# Side-chain swaps in a minibinder designed against a flavodoxin-like protein

The target, a flavodoxin-like domain-containing protein from Lactobacillaceae: MNAIVVYATITGNNEAVADIIIDQLKSHDVMVTKSEISQTEVEDLQNQDIAVVVPYTYDNGSLPDEGLDFYDDLEFIDLSGTKYGVAGSGDLFYEDDYCVAVDKFDTALSNAKANKAAQNVKINLIPDKTDEAQLKKFVNDLLA

The starting design, a 63-residue minibinder: MREEFRGLTKKERRAARKKEFLETFPERLERMYKRIEKNPGVKNDPEARKEAEKRFLLYYLRL

The predicted pose of the binder on its target:
Amino acid sequence: MNAIVVYATITGNNEAVADIIIDQLKSHDVMVTKSEISQTEVEDLQNQDIAVVVPYTYDNGSLPDEGLDFYDDLEFIDLSGTKYGVAGSGDLFYEDDYCVAVDKFDTALSNAKANKAAQNVKINLIPDKTDEAQLKKFVNDLLA
Amino acid sequence: MREEFRGLTKKERRAARKKEFLETFPERLERMYKRIEKNPGVKNDPEARKEAEKRFLLYYLRL
Repeated sequence: MNAIVVYATITGNNEAVADIIIDQLKSHDVMVTKSEISQTEVEDLQNQDIAVVVPYTYDNGSLPDEGLDFYDDLEFIDLSGTKYGVAGSGDLFYEDDYCVAVDKFDTALSNAKANKAAQNVKINLIPDKTDEAQLKKFVNDLLA
Repeated sequence: MREEFRGLTKKERRAARKKEFLETFPERLERMYKRIEKNPGVKNDPEARKEAEKRFLLYYLRL
């Protein structure tokens, strides 16, 4: 079983989320590729049993700028052989569309015919122990 | 994908997006400071203010 975890981060919070997910997947003997979104092609997801996207959200609900080509290219790919989940860290300080990039990537992956296997996870800032438990459940759902 | 990007090469789309992204700098800078003023926990905490400013600069330095 193989997985790819695609992340985008500004200050490291979303890389921390990605690393927790990767560690949980590896603890279940999954082969995991960690990929930064600007270096990732949507075709990289086609060869995976599981794909996880971990995006930041910026002000006014902005997607990761370095991930916009990846996001748009999801319109043109068929991911029907791949299970997916989306998790992300945001900042309630901005009061705008908290973690909406998580919702937007979820929609784009679903439209690419990927199979949703876990509920979206939305985290405020650096993940705490409650967030780690939620991410453990998220990974267990991906593996079910 | 936006309709104005259909028919462009990937290189052309990246150039157009980079230009648009850089043009948002003044508007987003102003918006960040307005949010700091609206949040007493950040406005009155020099370290929290520095973190918001650092995140803004790091967001643009990714180019």

The site on the target was largely acidic. A helical stretch presented Asp65, Glu66, Asp69, Asp72, Asp73 and Glu75 alongside Leu68 and Phe76. The target also offered Asp59 and Asp91 in loops, and nonpolar surface at Ile10, Tyr56, Tyr58, Phe93 and Tyr94. The binder met this site mainly with its N-terminal loop and its first and third helices.

Every structure and every verdict on binding came from prediction, with nothing measured. Each trial applied one or more swaps to the best design so far, called the template, and was compared with it.

## Trial 1: M1E + R13Y

Binder Met1 lay against target Asp72 and Phe76 and hydrogen-bonded to Glu75 through its backbone, while binder Arg13, in the first helix, formed a salt bridge with target Asp73. Changing them to glutamate and tyrosine was predicted to be harmful. The variant could not be placed reliably on the target, so its contacts were unknown. Both swaps made the binder less positive, which may have suited the acidic surface poorly.

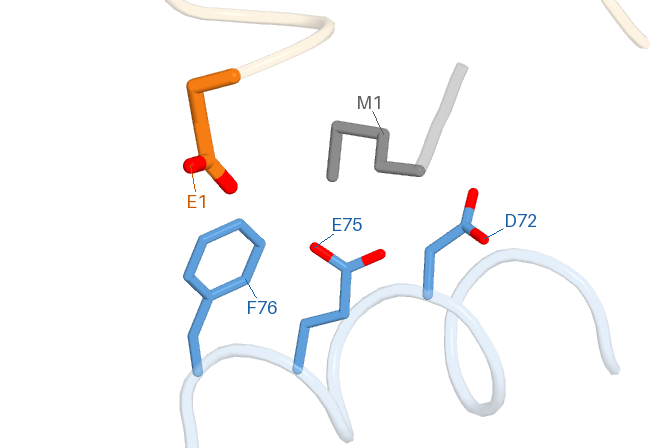
M1E near target Asp72, Glu75 and Phe76, with the variant laid onto the earlier pose, the old side chain in gray, the new in orange and target residues in blue. Each close-up shows one of several predicted models, with close polar atoms joined by dashes; a bond that most other predictions lack is treated as absent in the text.

## Trial 2: R17Q

Arg17, in the binder's first helix, rested on target Leu68 and paired with Asp69 and Asp72. Glutamine in its place was predicted to be harmless but no better, and the template stayed as it was. Gln17 still touched target Leu68 and hydrogen-bonded to Asp72, while binder Arg13 picked up a salt bridge to target Asp69. A polar replacement and a helpful neighbour apparently covered for the lost charge.

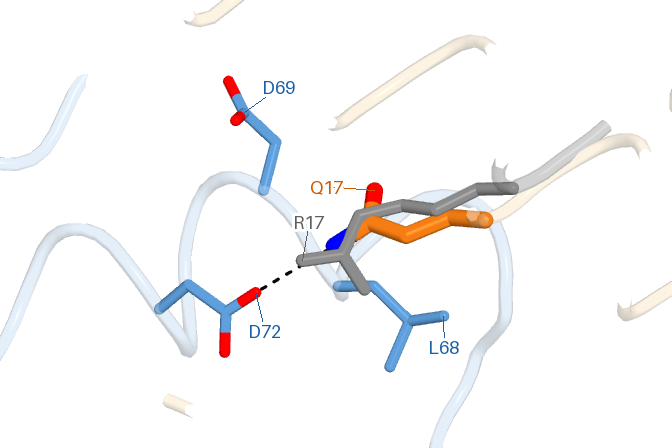
R17Q beside target Leu68, Asp69 and Asp72.

## Trial 3: R17K + N39K

Lysine replaced both binder Arg17, with its contacts to target Leu68, Asp69 and Asp72, and binder Asn39, a loop residue that grazed target Phe93. The pair came out behind in the prediction. No dependable pose emerged, so contacts could not explain the result, and neither swap could be singled out.

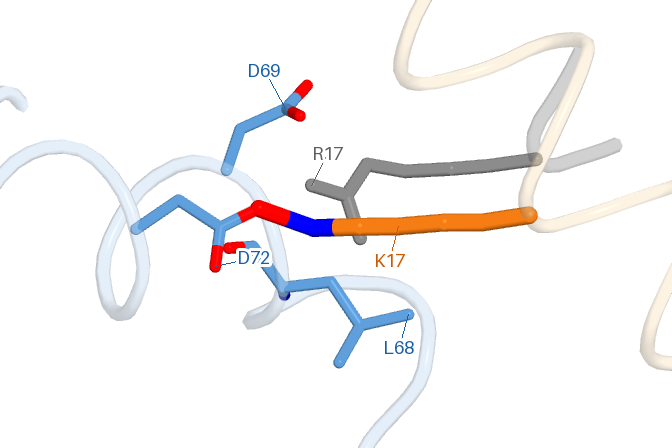
R17K with target Leu68, Asp69 and Asp72.

## Trial 4: K10R + F21M

In the binder's first helix, Lys10 formed salt bridges with target Glu41 and Asp73, and Phe21 leaned on target Asp65. With arginine and methionine at these positions, the modelled interface improved, and the variant became the template.

Arg10 kept the lysine's partners and also reached target Asp69, whereas Met21 only brushed target Tyr58 and Asp65. Elsewhere, binder Arg13, Lys38 and Leu58 gained contacts with target Asp72, Glu95 and Ile10, respectively, while binder Arg28 and Arg55 lost some of theirs. Arginine's broad guanidinium group plausibly spanned the clustered carboxylates better than lysine's amine, though the gain belonged to the two swaps together.

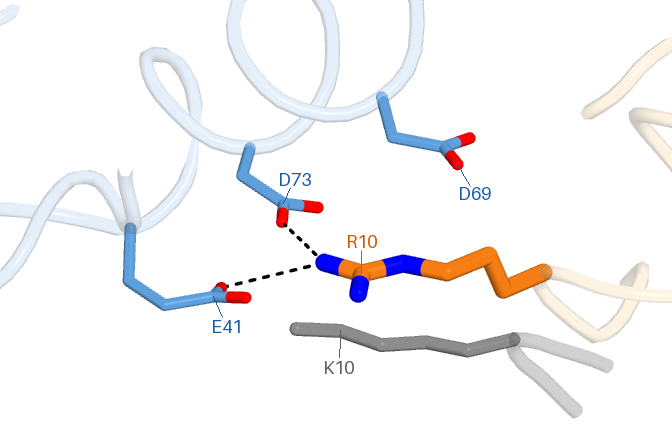
K10R among target Glu41, Asp69 and Asp73.

## Trial 5: R10K + R35N

Binder Arg10, paired with target Glu41, Asp69 and Asp73, reverted to lysine. Asparagine replaced binder Arg35, which reached from the first helix to target Asp59 and Asp97 and lay across Phe93 and Tyr94. The modelled interface deteriorated. Lys10 no longer engaged target Asp69, and Asn35 retained only target Phe93. Reduced reach at both positions and the lost charge at position 35 were likely causes, in unknown proportions.

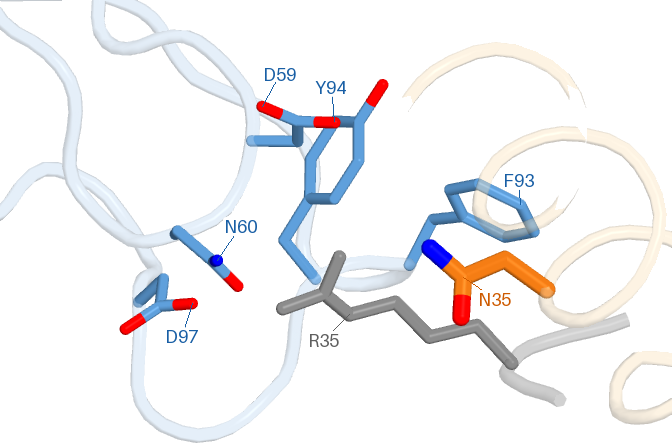
R35N near target Asp59, Asn60, Phe93, Tyr94 and Asp97.

## Trial 6: Y59P

Tyr59, near the end of the binder's third helix, sat against target Ile10, Tyr56 and Tyr58. Proline here was predicted to be highly advantageous and was carried forward.

Pro59 kept contact with target Ile10 and Tyr58. Binder Met21 and Arg28 now settled against target Tyr58 too, and Arg28 also against target Asp59. The compact ring may have let the first helix fit more closely than the bulky tyrosine had allowed. Proline usually disrupts helices, but that cost was probably small so near the chain's end.

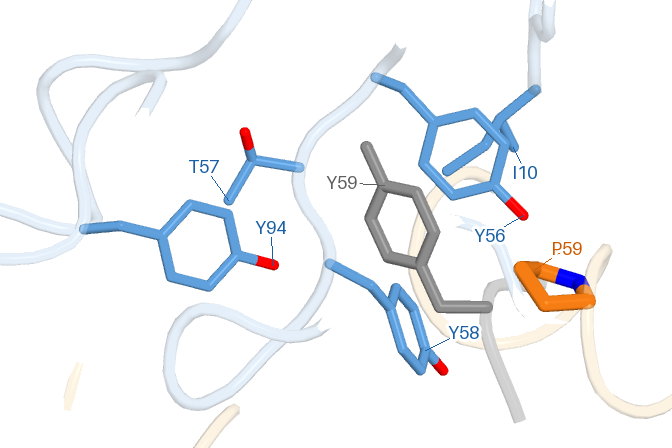
Y59P with target Ile10, Tyr56, Thr57, Tyr58 and Tyr94.

## Trial 7: M1E

Binder Met1, still resting on target Asp72 and Phe76, was changed to glutamate on its own. This variant came out far behind in the prediction. Glu1 found no lasting partner, although binder Arg2 gained a contact with target Tyr71. A carboxylate was probably both a poor match for the ring of target Phe76 and repelled by the neighbouring acids.

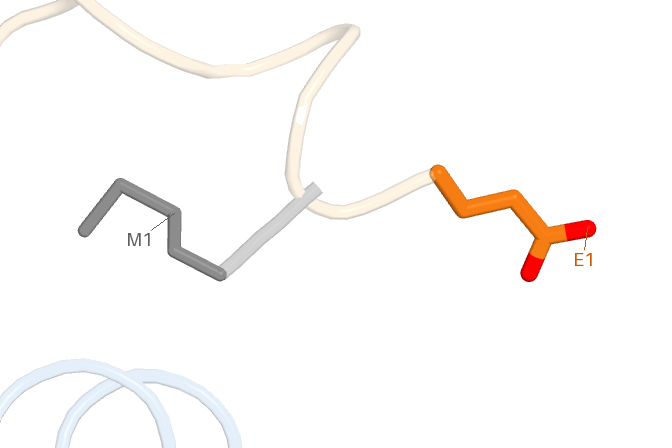
M1E, with the old binder laid onto the new pose and no target residue close enough to be drawn.

## Trial 8: R62D

Arg62, in the binder's third helix, hydrogen-bonded to target Tyr56 and the backbone of Thr9 and formed a salt bridge with Glu66. Aspartate was predicted to be severely damaging. The binder's placement became uncertain, leaving no contacts to inspect. The short acidic side chain presumably could not replace arginine's hydrogen bonds and set a like charge near target Glu66.

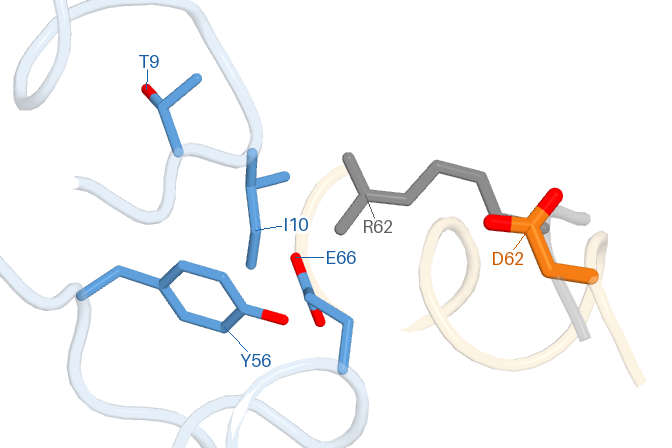
R62D beside target Thr9, Ile10, Tyr56 and Glu66.

## Trial 9: R6P

Proline replaced Arg6, which linked the binder's N-terminal loop to target Glu75 by a salt bridge. The modelled interface deteriorated sharply. Pro6 made no stable contact, and binder Arg2 took over target Glu75 and Phe76. Meanwhile, binder Met1, Arg10 and Arg17 lost target Phe76, Glu41 and Leu68, respectively. These scattered losses suggested that proline's constrained backbone rearranged the loop in addition to removing a charge.

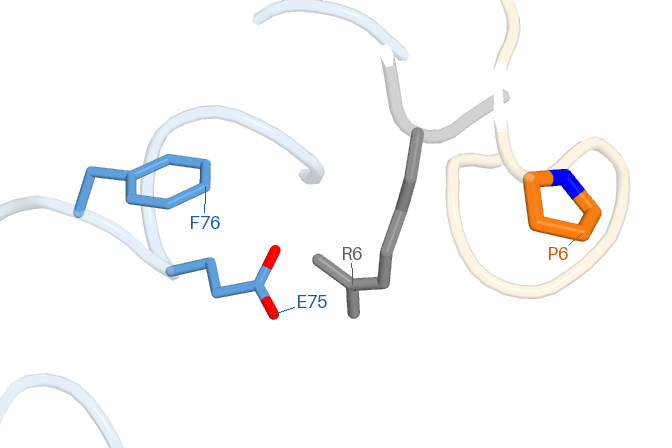
R6P near target Glu75 and Phe76.

## Trial 10: R62L

Binder Arg62, the partner of target Thr9, Tyr56 and Glu66, was exchanged for leucine. The prediction put the variant far behind the template. Leu62 held no consistent contact, and others lapsed, including those of binder Arg28 with target Tyr58 and binder Lys54 with target Thr11. Because leucine is uncharged, losing arginine's polar interactions appeared costly even without added repulsion.

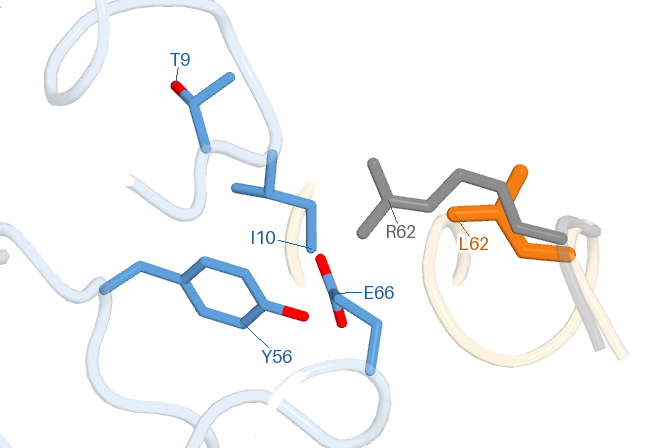
R62L with target Thr9, Ile10, Tyr56 and Glu66.

## Trial 11: N44S

Asn44, in the binder's second helix, had no persistent contact with the target. Swapping it for serine was predicted to be harmful. Ser44 likewise stayed off the target, while binder Met21 lost its packing against target Tyr58. The contacts did not clearly explain the result, and an effect on the binder's own fold was only a possibility.

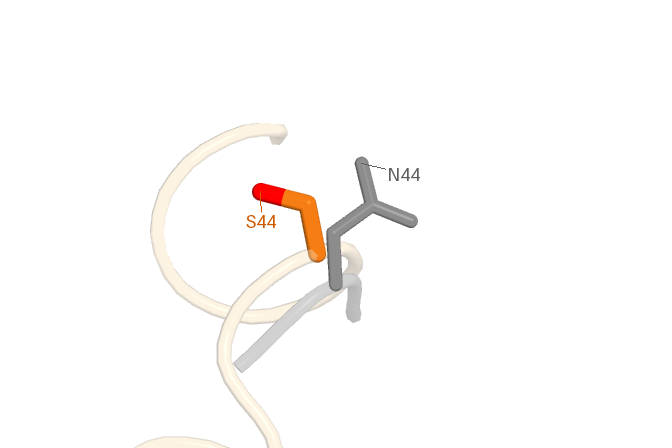
N44S, with no target residue near enough to be drawn.

## Trial 12: E51D + K54Y

In the binder's third helix, Glu51 skimmed target Thr11 and Lys54 packed against it. With aspartate and tyrosine in their places, the design fell far behind in the prediction. Asp51 lost touch with the target, while Tyr54 stayed on target Thr11. Farther away, binder Met21 and Arg28 lost packing against target Tyr58 and Asp59, respectively. The modest local changes did not account for so large a setback or show which swap caused it.

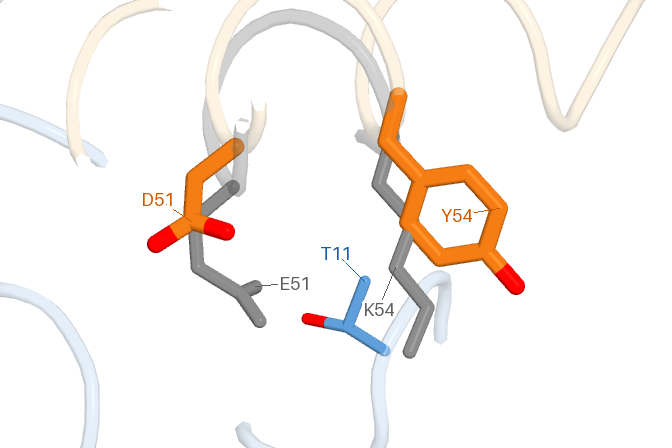
E51D + K54Y next to target Thr11.

## Trial 13: R62T + L63F

Threonine replaced binder Arg62, which bonded to target Thr9, Tyr56 and Glu66, and phenylalanine replaced the binder's terminal Leu63, which lightly touched target Asp65. The combination was predicted to be damaging. Thr62 lost the arginine's polar bonds and merely grazed target Asp65, while Phe63 packed against that residue. The setback was smaller than for R62D or R62L, so the new packing may have compensated in part, but L63F was not tested alone.

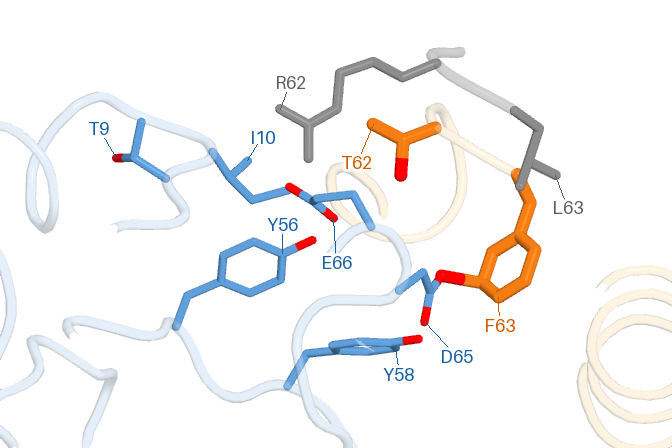
R62T + L63F with target Thr9, Ile10, Tyr56, Tyr58, Asp65 and Glu66.

## Trial 14: R35Y

Binder Arg35 paired with target Asp59 and lay along Phe93 and Tyr94. When it became tyrosine, the modelled interface deteriorated greatly. Tyr35 made no sustained contact and the binder shifted on the target, with binder Arg14 losing its salt bridge to target Asp69. As the asparagine variant had also suggested, this position seemed to need a flexible chain that could follow the aromatic rings and still deliver a positive charge.

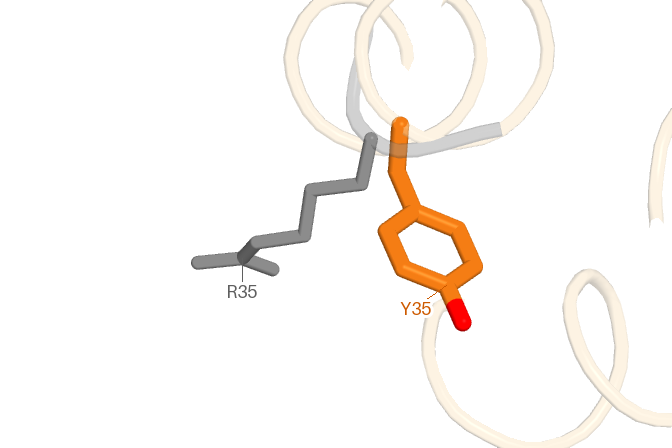
R35Y, with the old binder laid onto the new pose and no target residue within drawing range.

## Trial 15: M1N + R31Y

Binder Met1, on target Asp72 and Phe76, became asparagine, and binder Arg31, a first-helix residue paired with target Asp59, became tyrosine. Together the swaps were predicted to be very harmful. No trustworthy pose was obtained. The loss of methionine's nonpolar packing, the loss of arginine's salt bridge, or both could have been responsible.

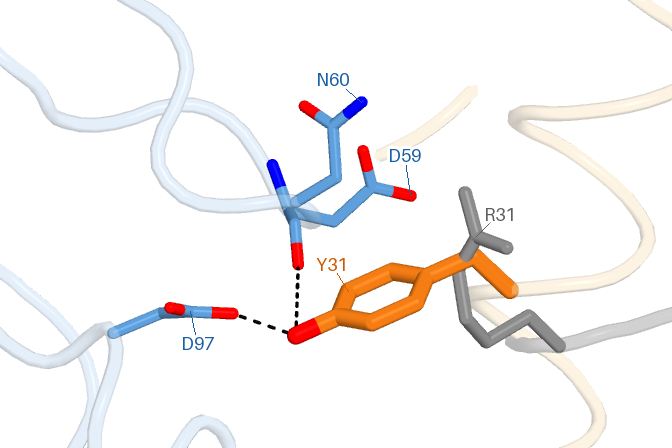
R31Y near target Asp59, Asn60 and Asp97.

## Trial 16: I36F

Ile36, late in the binder's first helix, touched target Phe93. Phenylalanine was predicted to be tolerated, finishing about level with the template, and was not adopted. Phe36 touched the same target ring, and no contacts changed elsewhere. Either hydrophobic side chain apparently served, with no benefit from the extra size.

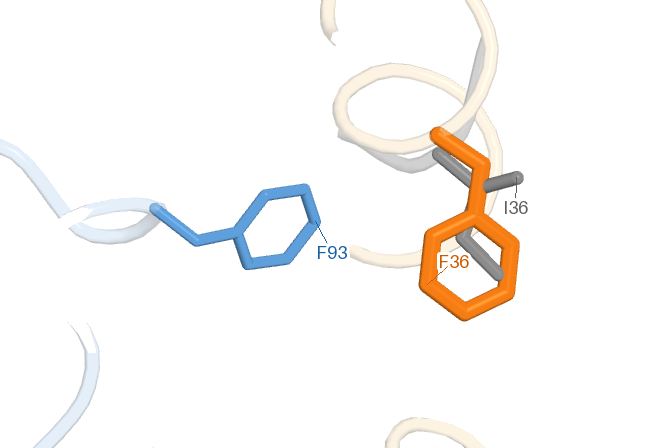
I36F beside target Phe93.

## Trial 17: R62Q

Glutamine was introduced at binder Arg62, which still bonded to target Thr9, Tyr56 and Glu66. It came out far behind in the prediction. Gln62 hydrogen-bonded to target Glu66, but the salt bridge and the bonds to Thr9 and Tyr56 were gone. The swap tolerated at binder position 17 therefore did not transfer here, probably because this site relied on arginine's length, charge and multiple hydrogen-bond donors.

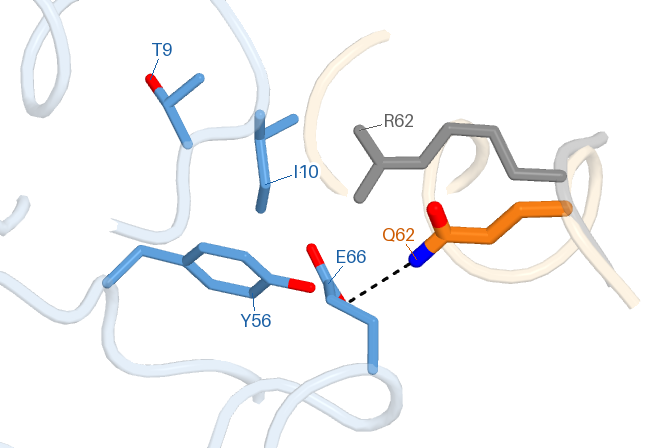
R62Q among target Thr9, Ile10, Tyr56 and Glu66.

## Trial 18: A52K

Ala52, in the binder's third helix, made no regular contact with the target. Lysine at this position was predicted to be very helpful, and the variant became the template.

Lys52 formed a salt bridge with target Asp91 and lay against Phe93. Binder Arg55 gave up target Asp91 and hydrogen-bonded to Thr11, and binder Arg28 gained a hydrogen bond to the backbone of target Asp59, although binder Met21 and Asn39 lost packing contacts. Lysine probably suited the site because its hydrocarbon stem could cover the ring while its amine reached the acid.

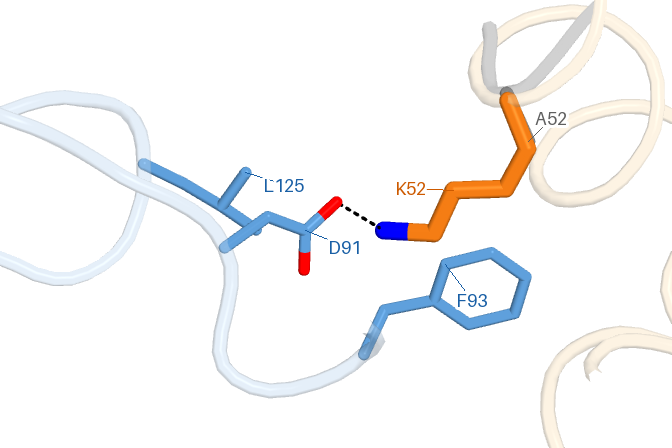
A52K with target Asp91, Phe93 and Leu125.

## Trial 19: R17L

Leucine replaced binder Arg17, which packed against target Leu68 and paired with Asp69 and Asp72. The swap was predicted to be strongly damaging. Leu17 touched target Asp65 and Leu68 but made no polar bonds, and a new salt bridge from binder Arg13 to target Asp72 did not make up the loss. Since glutamine had been tolerated, albeit in an earlier template, the position seemed to need a suitably placed hydrogen-bond donor as well as packing.

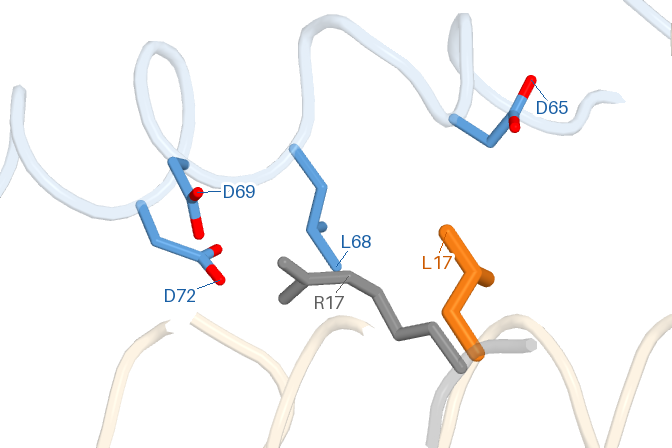
R17L beside target Asp65, Leu68, Asp69 and Asp72.

## The final design

The best design came from trial 18. It carried K10R + F21M + A52K + Y59P, came out far ahead of the starting design in the prediction, and had a confidently modelled interface.

Its sequence: MREEFRGLTRKERRAARKKEMLETFPERLERMYKRIEKNPGVKNDPEARKEKEKRFLLPYLRL

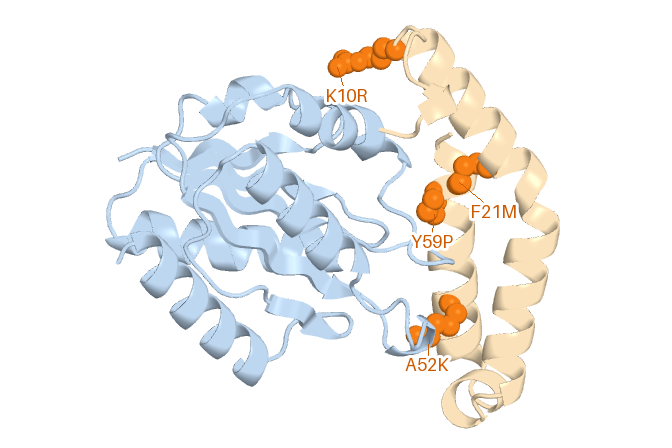
The whole final complex, with the target in pale blue, the binder in pale orange and the side chains that differ from the start as orange spheres.

## What the target wants from a binder

The predictions favored long, positively charged side chains that met the target's acids while also packing or hydrogen-bonding nearby. Single swaps gave the clearest support for binder Arg62 at target Thr9, Tyr56 and Glu66, binder Arg35 at target Asp59, Phe93 and Tyr94, and binder Lys52 at target Asp91 and Phe93. Binder position 17 accepted arginine or glutamine opposite target Asp72. Binder arginines 6, 10, 13 and 14 lined the target's acidic helical stretch, and binder Arg28 and Arg31 converged on target Asp59, though the individual roles of these side chains were less firmly established.

At the nonpolar patches, the predictions favored binder Met1 on target Phe76, a compact proline over tyrosine at binder position 59 against target Ile10 and Tyr58, and either isoleucine or phenylalanine at binder position 36 against target Phe93.

They disfavored acidic residues at binder positions 1 and 62, proline at position 6, leucine at 17, tyrosine at 35, and every tested replacement of Arg62. Even binder Asn44, which lacked a lasting target contact, was better left unchanged than swapped for serine.